What stands out on the face of this target? An arginine, exposed on a strand, with a lysine close by on the neighboring stretch of chain. Together they make a patch of positive charge that invites an acidic partner. Around them lie a tyrosine, an isoleucine and a methionine, which offer greasy and aromatic surface instead.

What is the target, and what binds it? The target is a LytR/AlgR family response regulator transcription factor from Fulvivirga, and the sequence shown may be only one of its domains. The binder is a nanobody, a single antibody domain that reaches its target mainly through three loops, CDR1, CDR2 and CDR3. Residues are numbered sequentially along each chain, not by an antibody scheme.

Target sequence: MSENFETTFIKSGTEIIRINFADILYLEGMKDYVRFHLNDNKHIAYYTLKSLIEKLPDDFMRVHQSYIVNINKIEKIKDYHIYIKDKVIPISKSYRDCLKGRVSKHFL

Starting nanobody: QVQLVESGGGLVQAGGSLRLSCAASGYLSSETAMGWYRQAPGKERELVAGIILYNDGIYYADSVKGRFTISRDNAKNTVYLQMNSLKPEDTAVYYCAAIDFENDGKEYWGQGTQVTVSS

This is the structural model for those sequences.
């Protein structure tokens, strides 16, 4: 078994930080900044969710004006809410049909 | 509770310089972005320059790159915007803002200071 080791660099402060896409749980937009939520870490950097979704792998999906989720990290979807670890992320109305289509392709 | 107090605005001729200051009172977490927004009449408020406190990451809008410099005085909890080579299109109300990511992106805003650049 081999894991996907796709990585990217992000500019965070005076550093360029390597991030493995598989370590990203979700992205949170706040004003003109994005917070990258990883398993045990987080990074704040100047990005927009709109620009990031164009550069992220197909495993990432925008589900809310303020959230992009890693579909591989979703634990549960209930009542138009996504559960990733301790975080509950709402799915806004305009994104519900797209998410439904994506998830339907991954049923057993 | 955090309060932001701005100073340094005014009237200046094109090509001139101004230095804005923003003093923060109260506690700001290291996961805070501080910076300057501006709003010209009939326009939306836009981010001009920002600095992330824990890693000193700096942003400039394309329209001000090379002319404006954001800086921070750690000892005084103060953020500055040095504005050089000012143009009439820089005329706006300038607002200091702090966005505290530790507290769910809580926003703190200054009162705004007018910058007017005459031709």
């Amino acid at each position: 078994m081999s894991e996907n080791f796709e990585t990217t660099f992000i500019k965070s402060g005076t550093e360029i930080i390597r991030i493995n896409f598989a370590d990203i749980l979700y992205l949170e937009g706040m004003k003109d900044y994005v917070r990258f939520h990883l398993n045990d870490n987080k990074h704040i950097a100047y990005y927009t969710l709109k620009s990031l979704i164009e550069k992220l792998p197909d495993d990432f999906m925008r589900v809310h004006q303020s959230y992009i989720v890693n579909i591989n990290k979703i634990e549960k979807i209930k009542d138009y809410h996504i559960y990733i670890k301790d975080k509950v992320i709402p799915i806004s109305k305009s994104y519900r049909d797209c998410l439904k289509g994506r998830v339907s392709k991954h049923f057993l | 509770q955090v309060q932001l107090v701005e100073s340094g605005g005014g009237l200046v001729q094109a090509g001139g310089s101004l230095r804005l200051s923003c003093a923060a009172s109260g506690y700001l977490s290291s996961e805070t972005a501080m910076g300057w927004y501006r709003q010209a009449p009939g326009k939306e408020r836009e981010l001009v320059a920002g600095i992330i406190l824990y890693n000193d990451g700096i942003y400039y809008a394309d329209s001000v790159k090379g002319r404006f410099t954001i800086s921070r005085d750690n000892a005084k909890n103060t953020v500055y915007l040095q504005m050089n080579s000012l143009k009439p299109e820089d005329t706006a109300v300038y607002y200091c803002a702090a966005i505290d990511f530790e507290n769910d992106g809580k926003e703190y805003w200054g009162q705004g200071t007018q910058v007017t650049v005459s031709s």

How does the starting design sit on this face? The arginine is target Arg35 and the lysine is target Lys42; binder Glu31 forms a salt bridge with both. Binder Phe101, in CDR3, packs on target Met30, Tyr33 and Ile44, while CDR2 covers target Ile44, Tyr46 and Gly13.

How far can these answers be trusted? All structures and effects here are what a structure prediction model expects, not measurements, and real binding may differ.

### Gly57→Tyr

Binder Gly57 lies in CDR2 and has no side chain. What happens when the mutation gives it a large aromatic one?

Prediction: The mutant underperforms the baseline, here the starting design, in silico. Gly57 makes only slight contact with target Gly13, and with Tyr57 the model no longer settles on a dependable pose, so no new contacts can be read. Tyrosine's bulk probably fits poorly here. The baseline keeps Gly57.

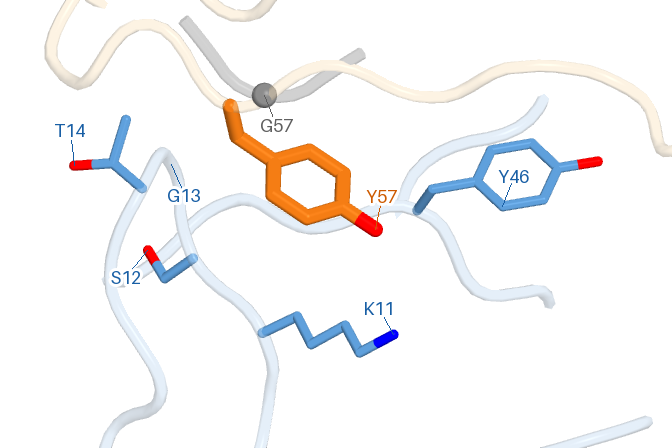
Gly57→Tyr, with the old side chain in gray, the new one in orange and target residues, including Ser12, Gly13 and Tyr46, in blue. Each close-up shows one of several predicted models, with close polar atoms joined by dashes; the text counts only contacts that most of the models share.

### Ala33→His

Binder Ala33 is a small residue in CDR1. Can it become histidine, which is larger and more polar?

Prediction: This mutation is predicted to be very harmful. In the baseline, binder Ala33 packs on target Tyr33, an aromatic residue that happens to share its number. With His33 the predicted pose is lost, so the replacement contacts are unknown. A likely reason is size: histidine needs room that alanine does not. Ala33 stays.

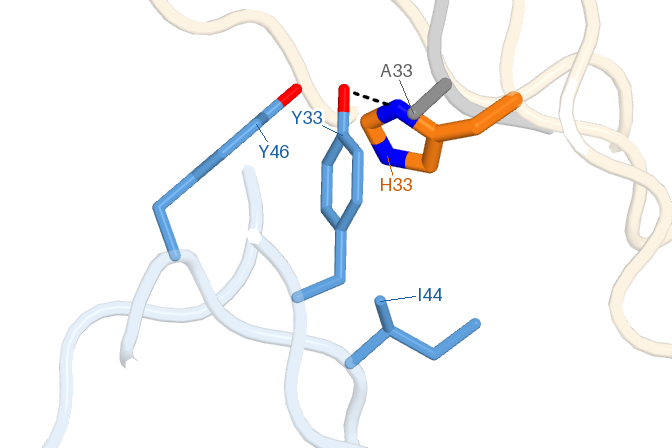
Ala33→His in the binder, shown with target Tyr33, Ile44 and Tyr46.

### Asn55→Gly

Binder Asn55 sits in CDR2 and carries a short polar side chain. Does the design need it, or will glycine do?

Prediction: The mutant underperforms by a wide margin in silico. Asn55 packs on target Gly13 in the baseline; after the mutation the model gives no reliable placement of the binder. Glycine takes away the polar side chain and tends to make a loop more flexible, either of which could matter. The baseline is unchanged.

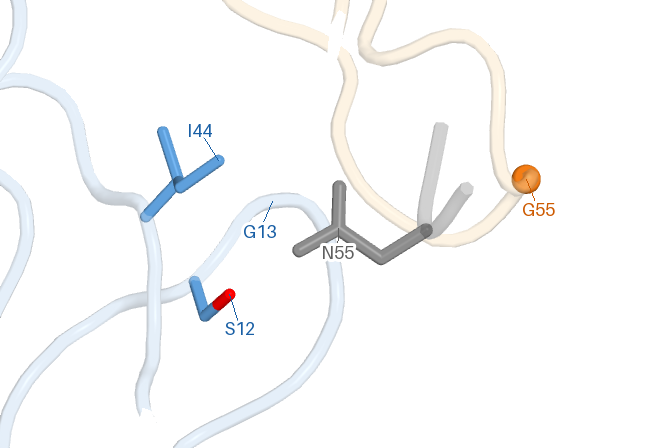
Asn55→Gly, shown with target Ser12, Gly13 and Ile44.

### Gly105→Leu

Binder Gly105 is in CDR3. What does a medium-sized greasy side chain do at this point?

Prediction: It outperforms the baseline in silico. Gly105 has only a light touch on target Met30, whereas Leu105 packs on target Glu28. Nearby, binder Leu47 gains packing on target Tyr33, Ile99 on Met30 and Phe101 on Glu28. There are costs too: Tyr37 loses Lys31, Ile52 loses Tyr33 and Asn55 loses its packing on Gly13. The simplest inference is that leucine supplies contact surface that glycine lacks. Leu105 joins the baseline.

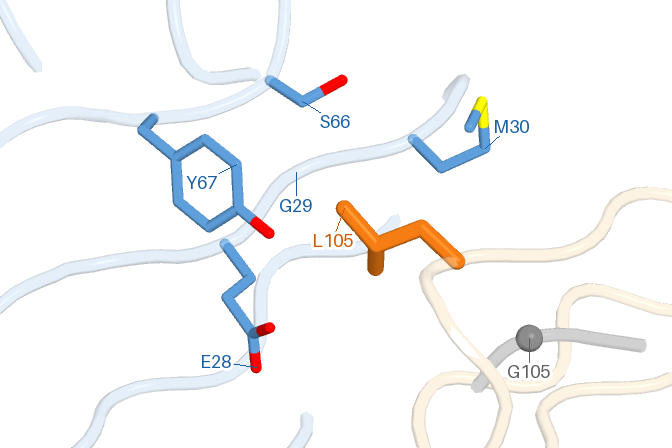
Gly105→Leu, shown with target Glu28, Met30 and Tyr67 among its neighbors.

### Glu102→Asp

Binder Glu102, also in CDR3, is acidic. Does it matter if the same charge sits on a shorter side chain?

Prediction: The shorter acid is predicted to be helpful. Both versions form salt bridges with target Arg35 and Lys42, so the residue's own contacts do not explain the gain. Elsewhere, the backbones of binder Gly50 and Ile51 gain hydrogen bonds to target Tyr46, and Ile52 packs on that tyrosine; whether these drive the result is uncertain. What is clear is that a negative charge suits this positive patch. Asp102 is carried forward with Leu105.

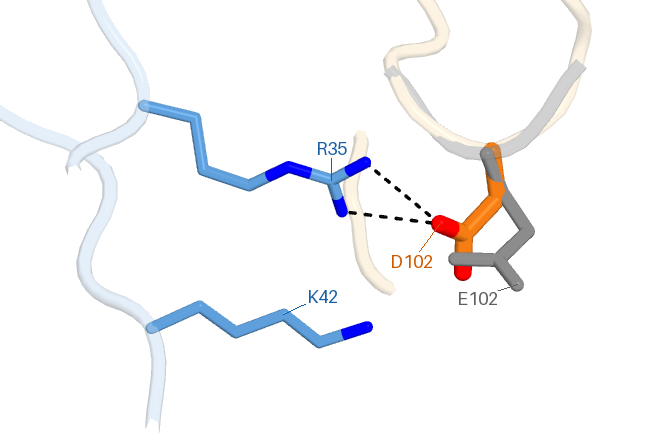
Glu102→Asp, shown with target Arg35 and Lys42.

### Asn55→Leu

Glycine has been tried at binder position 55. What about leucine, which restores bulk but not polarity?

Prediction: The mutation is expected to be severely harmful. Oddly, contact does not shrink: Asn55 only grazes target Ser12 and Gly13 in the current baseline, while Leu55 packs on Gly13. The contacts therefore do not account for the loss. Perhaps the polar group itself is needed, since leucine and glycine both lack it, although no hydrogen bond from Asn55 to the target is seen. Asn55 remains.

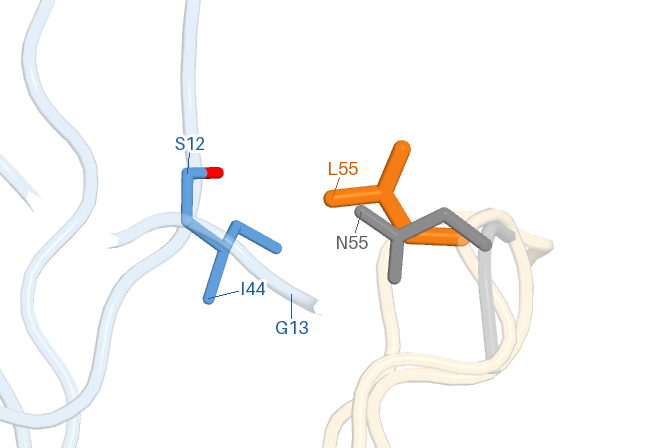
Asn55→Leu, shown with target Ser12, Gly13 and Ile44.

### Gly57→Asn

Binder position 57 in CDR2 comes up again, this time with a small polar side chain. Is asparagine accepted?

Prediction: It is predicted to be harmless, performing about level with the baseline. Gly57 makes a backbone hydrogen bond to target Tyr46; Asn57 instead hydrogen-bonds to target Ser12 and packs on Ser12 and Gly13. Binder Ile52 also gains Tyr33, and Leu105 gains Met30. Against that, Gly50, Ile51 and Ile52 lose their contacts with Tyr46. New polar contacts probably offset the lost ones. The baseline retains Gly57.

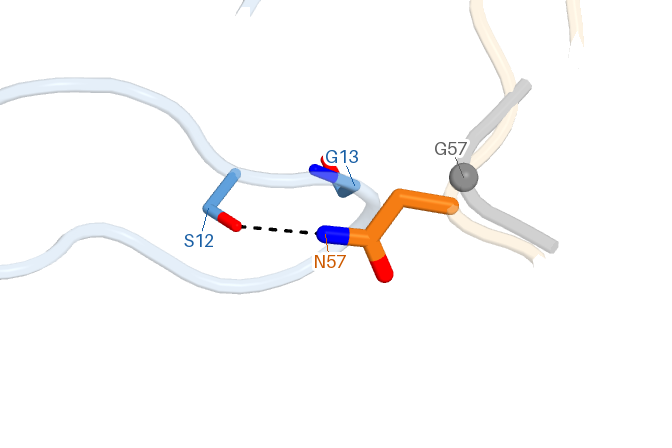
Gly57→Asn, shown with target Ser12 and Gly13.

### Leu105→Gly

What if binder position 105 returns to glycine while Asp102 stays in place?

Prediction: The mutant falls far below the baseline in silico. Leu105 packs on target Glu28, but Gly105 merely brushes Met30. Binder Tyr37, Asn55 and Phe101 pick up packing on target Lys31, Gly13 and Met30 respectively, while the CDR2 contacts with Tyr46 from Gly50, Ile51 and Ile52 disappear. Only this residue differs, so the loss belongs to removing leucine, most likely through its missing surface. Leu105 stays.

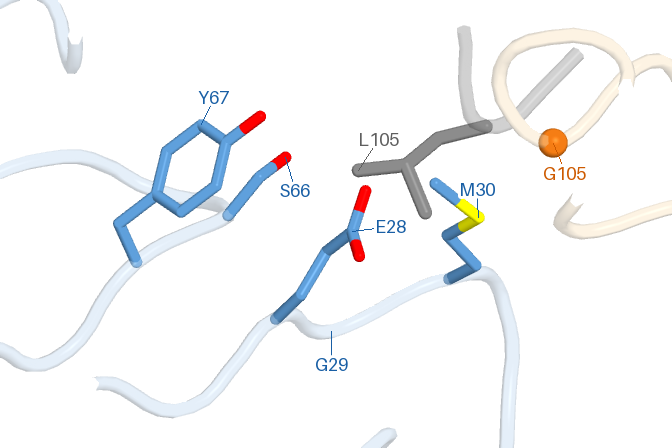
Leu105→Gly, shown with target Glu28, Met30 and Tyr67 among its neighbors.

### Leu105→Trp

If a side chain is useful at binder position 105, is the largest one more useful still?

Prediction: Tryptophan is predicted to be strongly harmful, even though it touches much more. Leu105 packs on target Glu28; Trp105 packs on Glu28, Gly29, Met30, Tyr33, Val34 and Arg35, and hydrogen-bonds to Glu28. Meanwhile binder Tyr37 loses both its hydrogen bond to and its packing on target Asp32, and Glu31 loses its packing on Ile44. The bulky ring probably disturbs the surrounding fit. More contact is not automatically better, and the baseline holds.

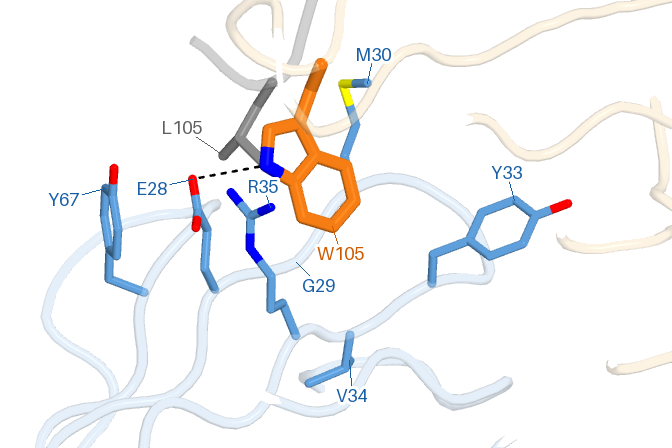
Leu105→Trp, shown with target Glu28, Met30, Tyr33 and Arg35 among its neighbors.

### Tyr59→Arg

Binder Tyr59 is an aromatic residue in CDR2. Can a long, positively charged side chain stand in for it?

Prediction: The swap looks harmless, with no real change from the baseline. Tyr59 packs on target Tyr46, and so does Arg59. The only other listed change is that binder Glu107 gains packing on Met30. Arginine is probably long enough to cover the same tyrosine, so an aromatic ring is not essential here. Tyr59 is kept.

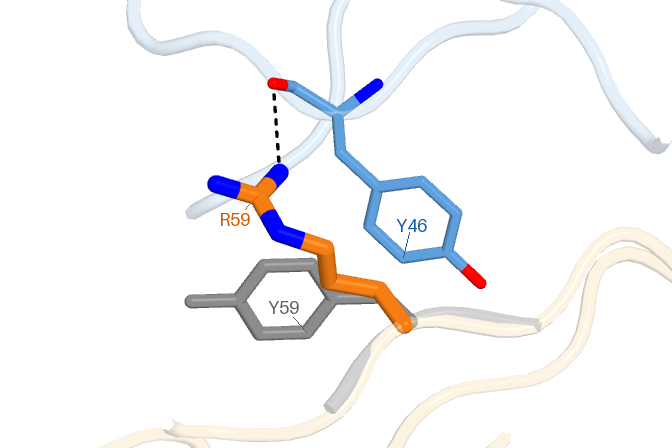
Tyr59→Arg, shown with target Tyr46.

### Tyr54→Phe

Tyrosine and phenylalanine differ by a single hydroxyl group. Does binder Tyr54, in CDR2, need it?

Prediction: Without it the mutant underperforms in silico. The side chain of Tyr54 hydrogen-bonds to the backbone of target Ile44 and packs on the same residue, while Phe54 keeps no lasting contact with the target. Binder Ile51 also loses its backbone hydrogen bond to Tyr46. Since phenylalanine cannot make the hydrogen bond, the hydroxyl probably helps hold this side chain in place. Tyr54 stays in the baseline.

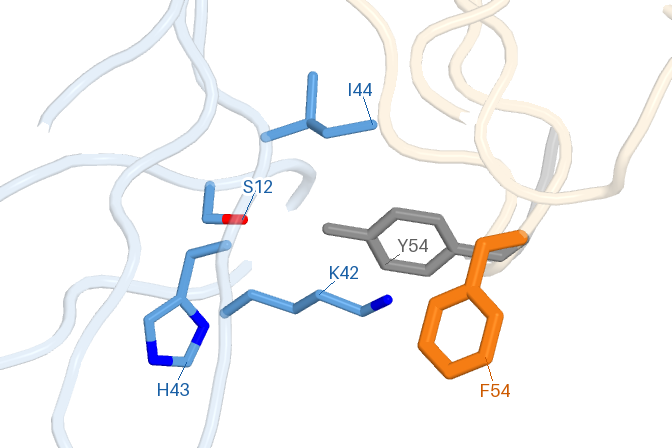
Tyr54→Phe, shown with target Ser12, Lys42, His43 and Ile44.

### Leu105→Ile

Isoleucine has the same atoms as leucine, branched differently. Are the two interchangeable at binder position 105?

Prediction: They are not; isoleucine is predicted to be harmful. Yet Ile105 keeps the packing on target Glu28 and adds Met30, which binder Glu107 reaches as well. CDR2 loses its Tyr46 contacts from Gly50, Ile51 and Ile52, but the harmless Asn57 mutant lost them too, so they are a weak explanation. Side-chain shape may be what counts. The baseline keeps Leu105.

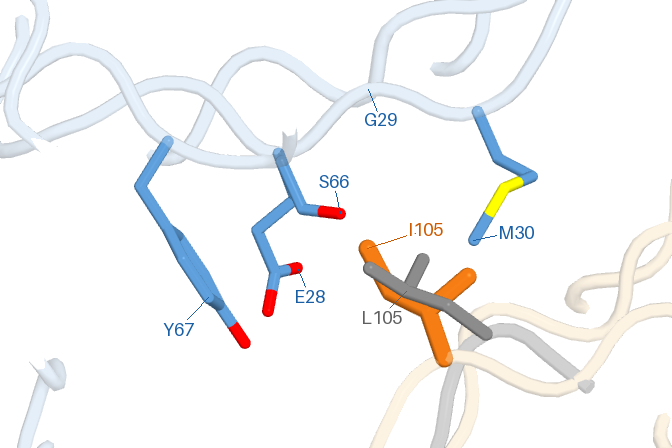
Leu105→Ile, shown with target Glu28, Met30 and Tyr67 among its neighbors.

### Gly57→Lys

What does a long, positively charged side chain do at binder position 57?

Prediction: The mutant performs on a par with the baseline. The backbone hydrogen bond from Gly57 to target Tyr46 gives way to a salt bridge with target Glu15, hydrogen bonds to Ser12 and packing on Ser12 and Gly13. Binder Tyr59 also gains Gly13, and Ile52 gains Tyr33. Glu31 loses its packing on Ile44, however, and Gly50 and Ile51 lose their hydrogen bonds to Tyr46. Lysine's charge suits Glu15, but the losses may cancel that benefit. Gly57 remains.

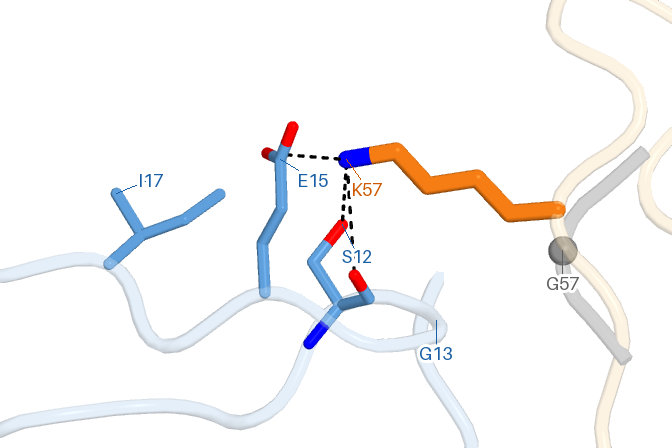
Gly57→Lys, shown with target Ser12, Gly13, Glu15 and Ile17.

### Gly50→Met

Binder Gly50 stands at the start of CDR2. Is there space for a long, greasy side chain?

Prediction: Methionine is predicted to be very harmful. The backbone of Gly50 hydrogen-bonds to target Tyr46, whereas Met50 packs on target Tyr33. Binder Tyr59 gains a hydrogen bond to the backbone of Gly13 and Leu105 gains Met30, but Ile51, Ile52 and Gly57 all lose contact with Tyr46. The added bulk probably pushes this part of the interface out of place. Gly50 is kept.

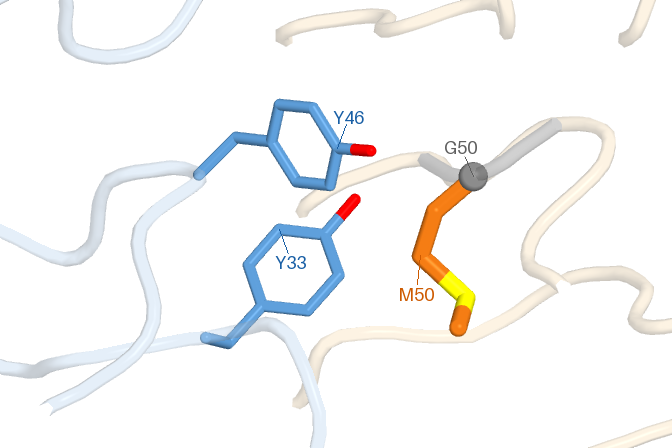
Gly50→Met, shown with target Tyr33 and Tyr46.

### Ile99→Leu

Binder Ile99 is in CDR3. Does moving the branch in its side chain make any difference?

Prediction: Leucine outperforms the baseline in silico. Both residues pack on target Met30, Lys31 and Tyr33, so the direct contacts do not explain why. Binder Tyr59 gains a hydrogen bond to the backbone of Gly13 and packing on Tyr33, and Phe101 gains Met30, while Gly50, Ile51 and Ile52 again lose Tyr46. A subtly better fit is plausible but unproven. The baseline now carries Leu99, Asp102 and Leu105.

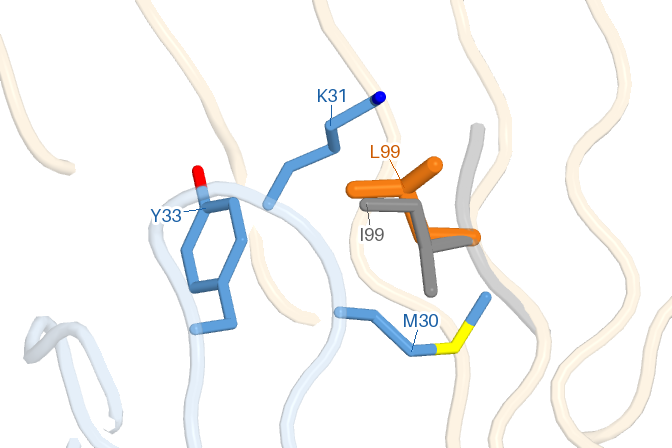
Ile99→Leu, shown with target Met30, Lys31 and Tyr33.

### Leu105→Phe

Can binder position 105 take an aromatic ring smaller than tryptophan's?

Prediction: Phenylalanine underperforms in silico. Leu105 packs on target Glu28, Met30 and Tyr67; Phe105 keeps all three and adds Ser66, but binder Trp109 loses its packing on Lys31. The ring is probably still too large for its surroundings. Leu105 stays.

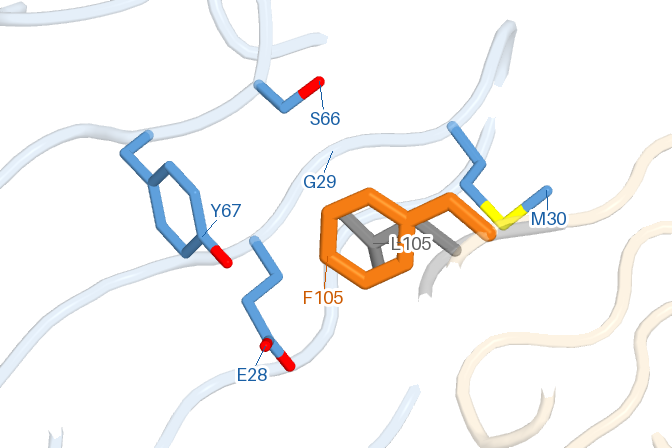
Leu105→Phe, shown with target Glu28, Met30, Ser66 and Tyr67 among its neighbors.

### Asn55→Gly, with Leu99, Asp102 and Leu105 present

Does glycine at binder position 55 fare differently in this changed background?

Prediction: No, it is again predicted to be severely harmful. Asn55 lightly touches target Ser12 and Gly13, and Gly55 holds on to neither. Neighboring Asp56 gains a hydrogen bond to Thr14, but binder Tyr54 loses its hydrogen bond to the backbone of Ile44, Tyr59 loses Tyr33 and Leu99 loses Lys31. Asparagine may matter more for steadying the loop than for its own contacts. It remains in the baseline.

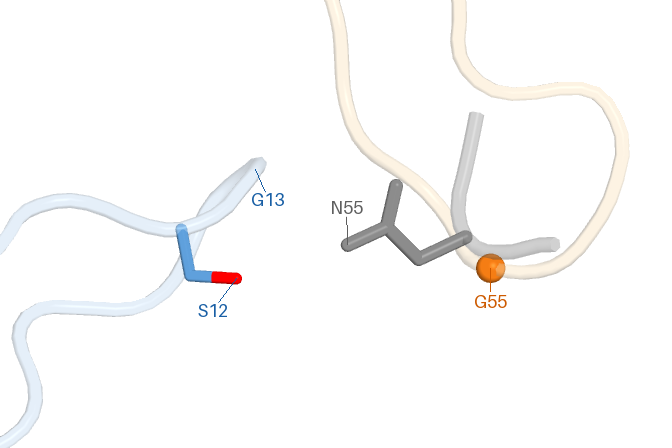
Asn55→Gly in the later baseline, shown with target Ser12 and Gly13.

### Phe101→Lys

Binder Phe101 is a large aromatic residue in CDR3. Can a charged lysine replace it?

Prediction: The mutant does far worse than the baseline in silico. Phe101 packs on target Glu28, Gly29, Met30, Tyr33, Val34, Arg35 and Ile44, and its backbone hydrogen-bonds to Arg35. With Lys101 the model finds no trustworthy pose. Lysine lacks the aromatic surface and brings positive charge close to Arg35, a poor match on both counts. Phe101 stays.

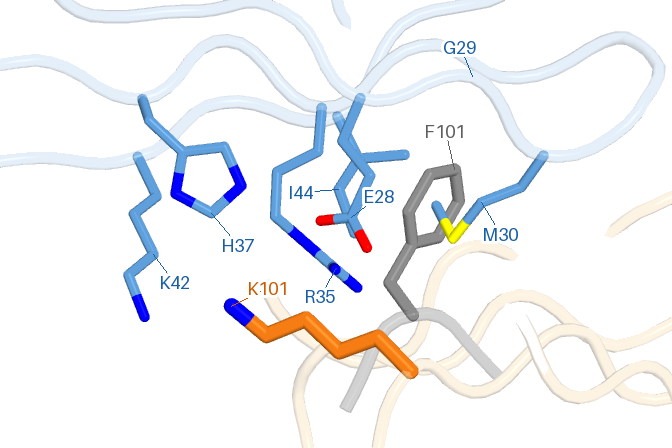
Phe101→Lys, shown with target Met30, Arg35, Lys42 and Ile44 among its neighbors.

### Which design is best overall?

The best design carries Ile99→Leu, Glu102→Asp and Gly105→Leu, and it is predicted to outperform the starting nanobody by a large margin.

Final nanobody: QVQLVESGGGLVQAGGSLRLSCAASGYLSSETAMGWYRQAPGKERELVAGIILYNDGIYYADSVKGRFTISRDNAKNTVYLQMNSLKPEDTAVYYCAALDFDNDLKEYWGQGTQVTVSS

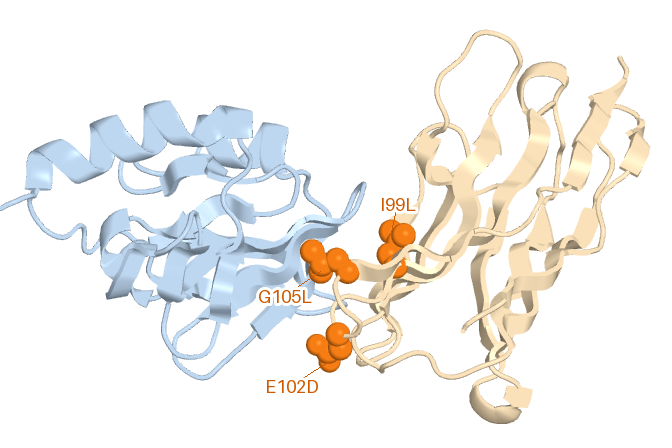
The whole final complex, with the target in pale blue, the binder in pale orange and the side chains that differ from the start as orange spheres.

### What does this target want from a binder?

The predictions favor a CDR3 that combines greasy contact with negative charge. Position 101 carries a broad aromatic contact, and lysine is a poor substitute. Position 105 wants leucine specifically: glycine, isoleucine, phenylalanine and tryptophan all do worse. At position 99 leucine is preferred to isoleucine, for reasons the contacts leave open. Position 102 should be acidic to meet Arg35 and Lys42, with aspartate favored over glutamate; Glu31 also pairs with Arg35, though it was never varied.

In CDR2, Tyr54 should keep its hydroxyl, and Asn55 should stay, since neither glycine nor leucine replaces it. Position 59 accepts tyrosine or arginine. Position 57 tolerates glycine, asparagine or lysine, but not tyrosine.

What should be avoided? The predictions warn against bulk where the binder is small, as with methionine at Gly50 or histidine at Ala33, and against judging a mutation by its number of contacts alone.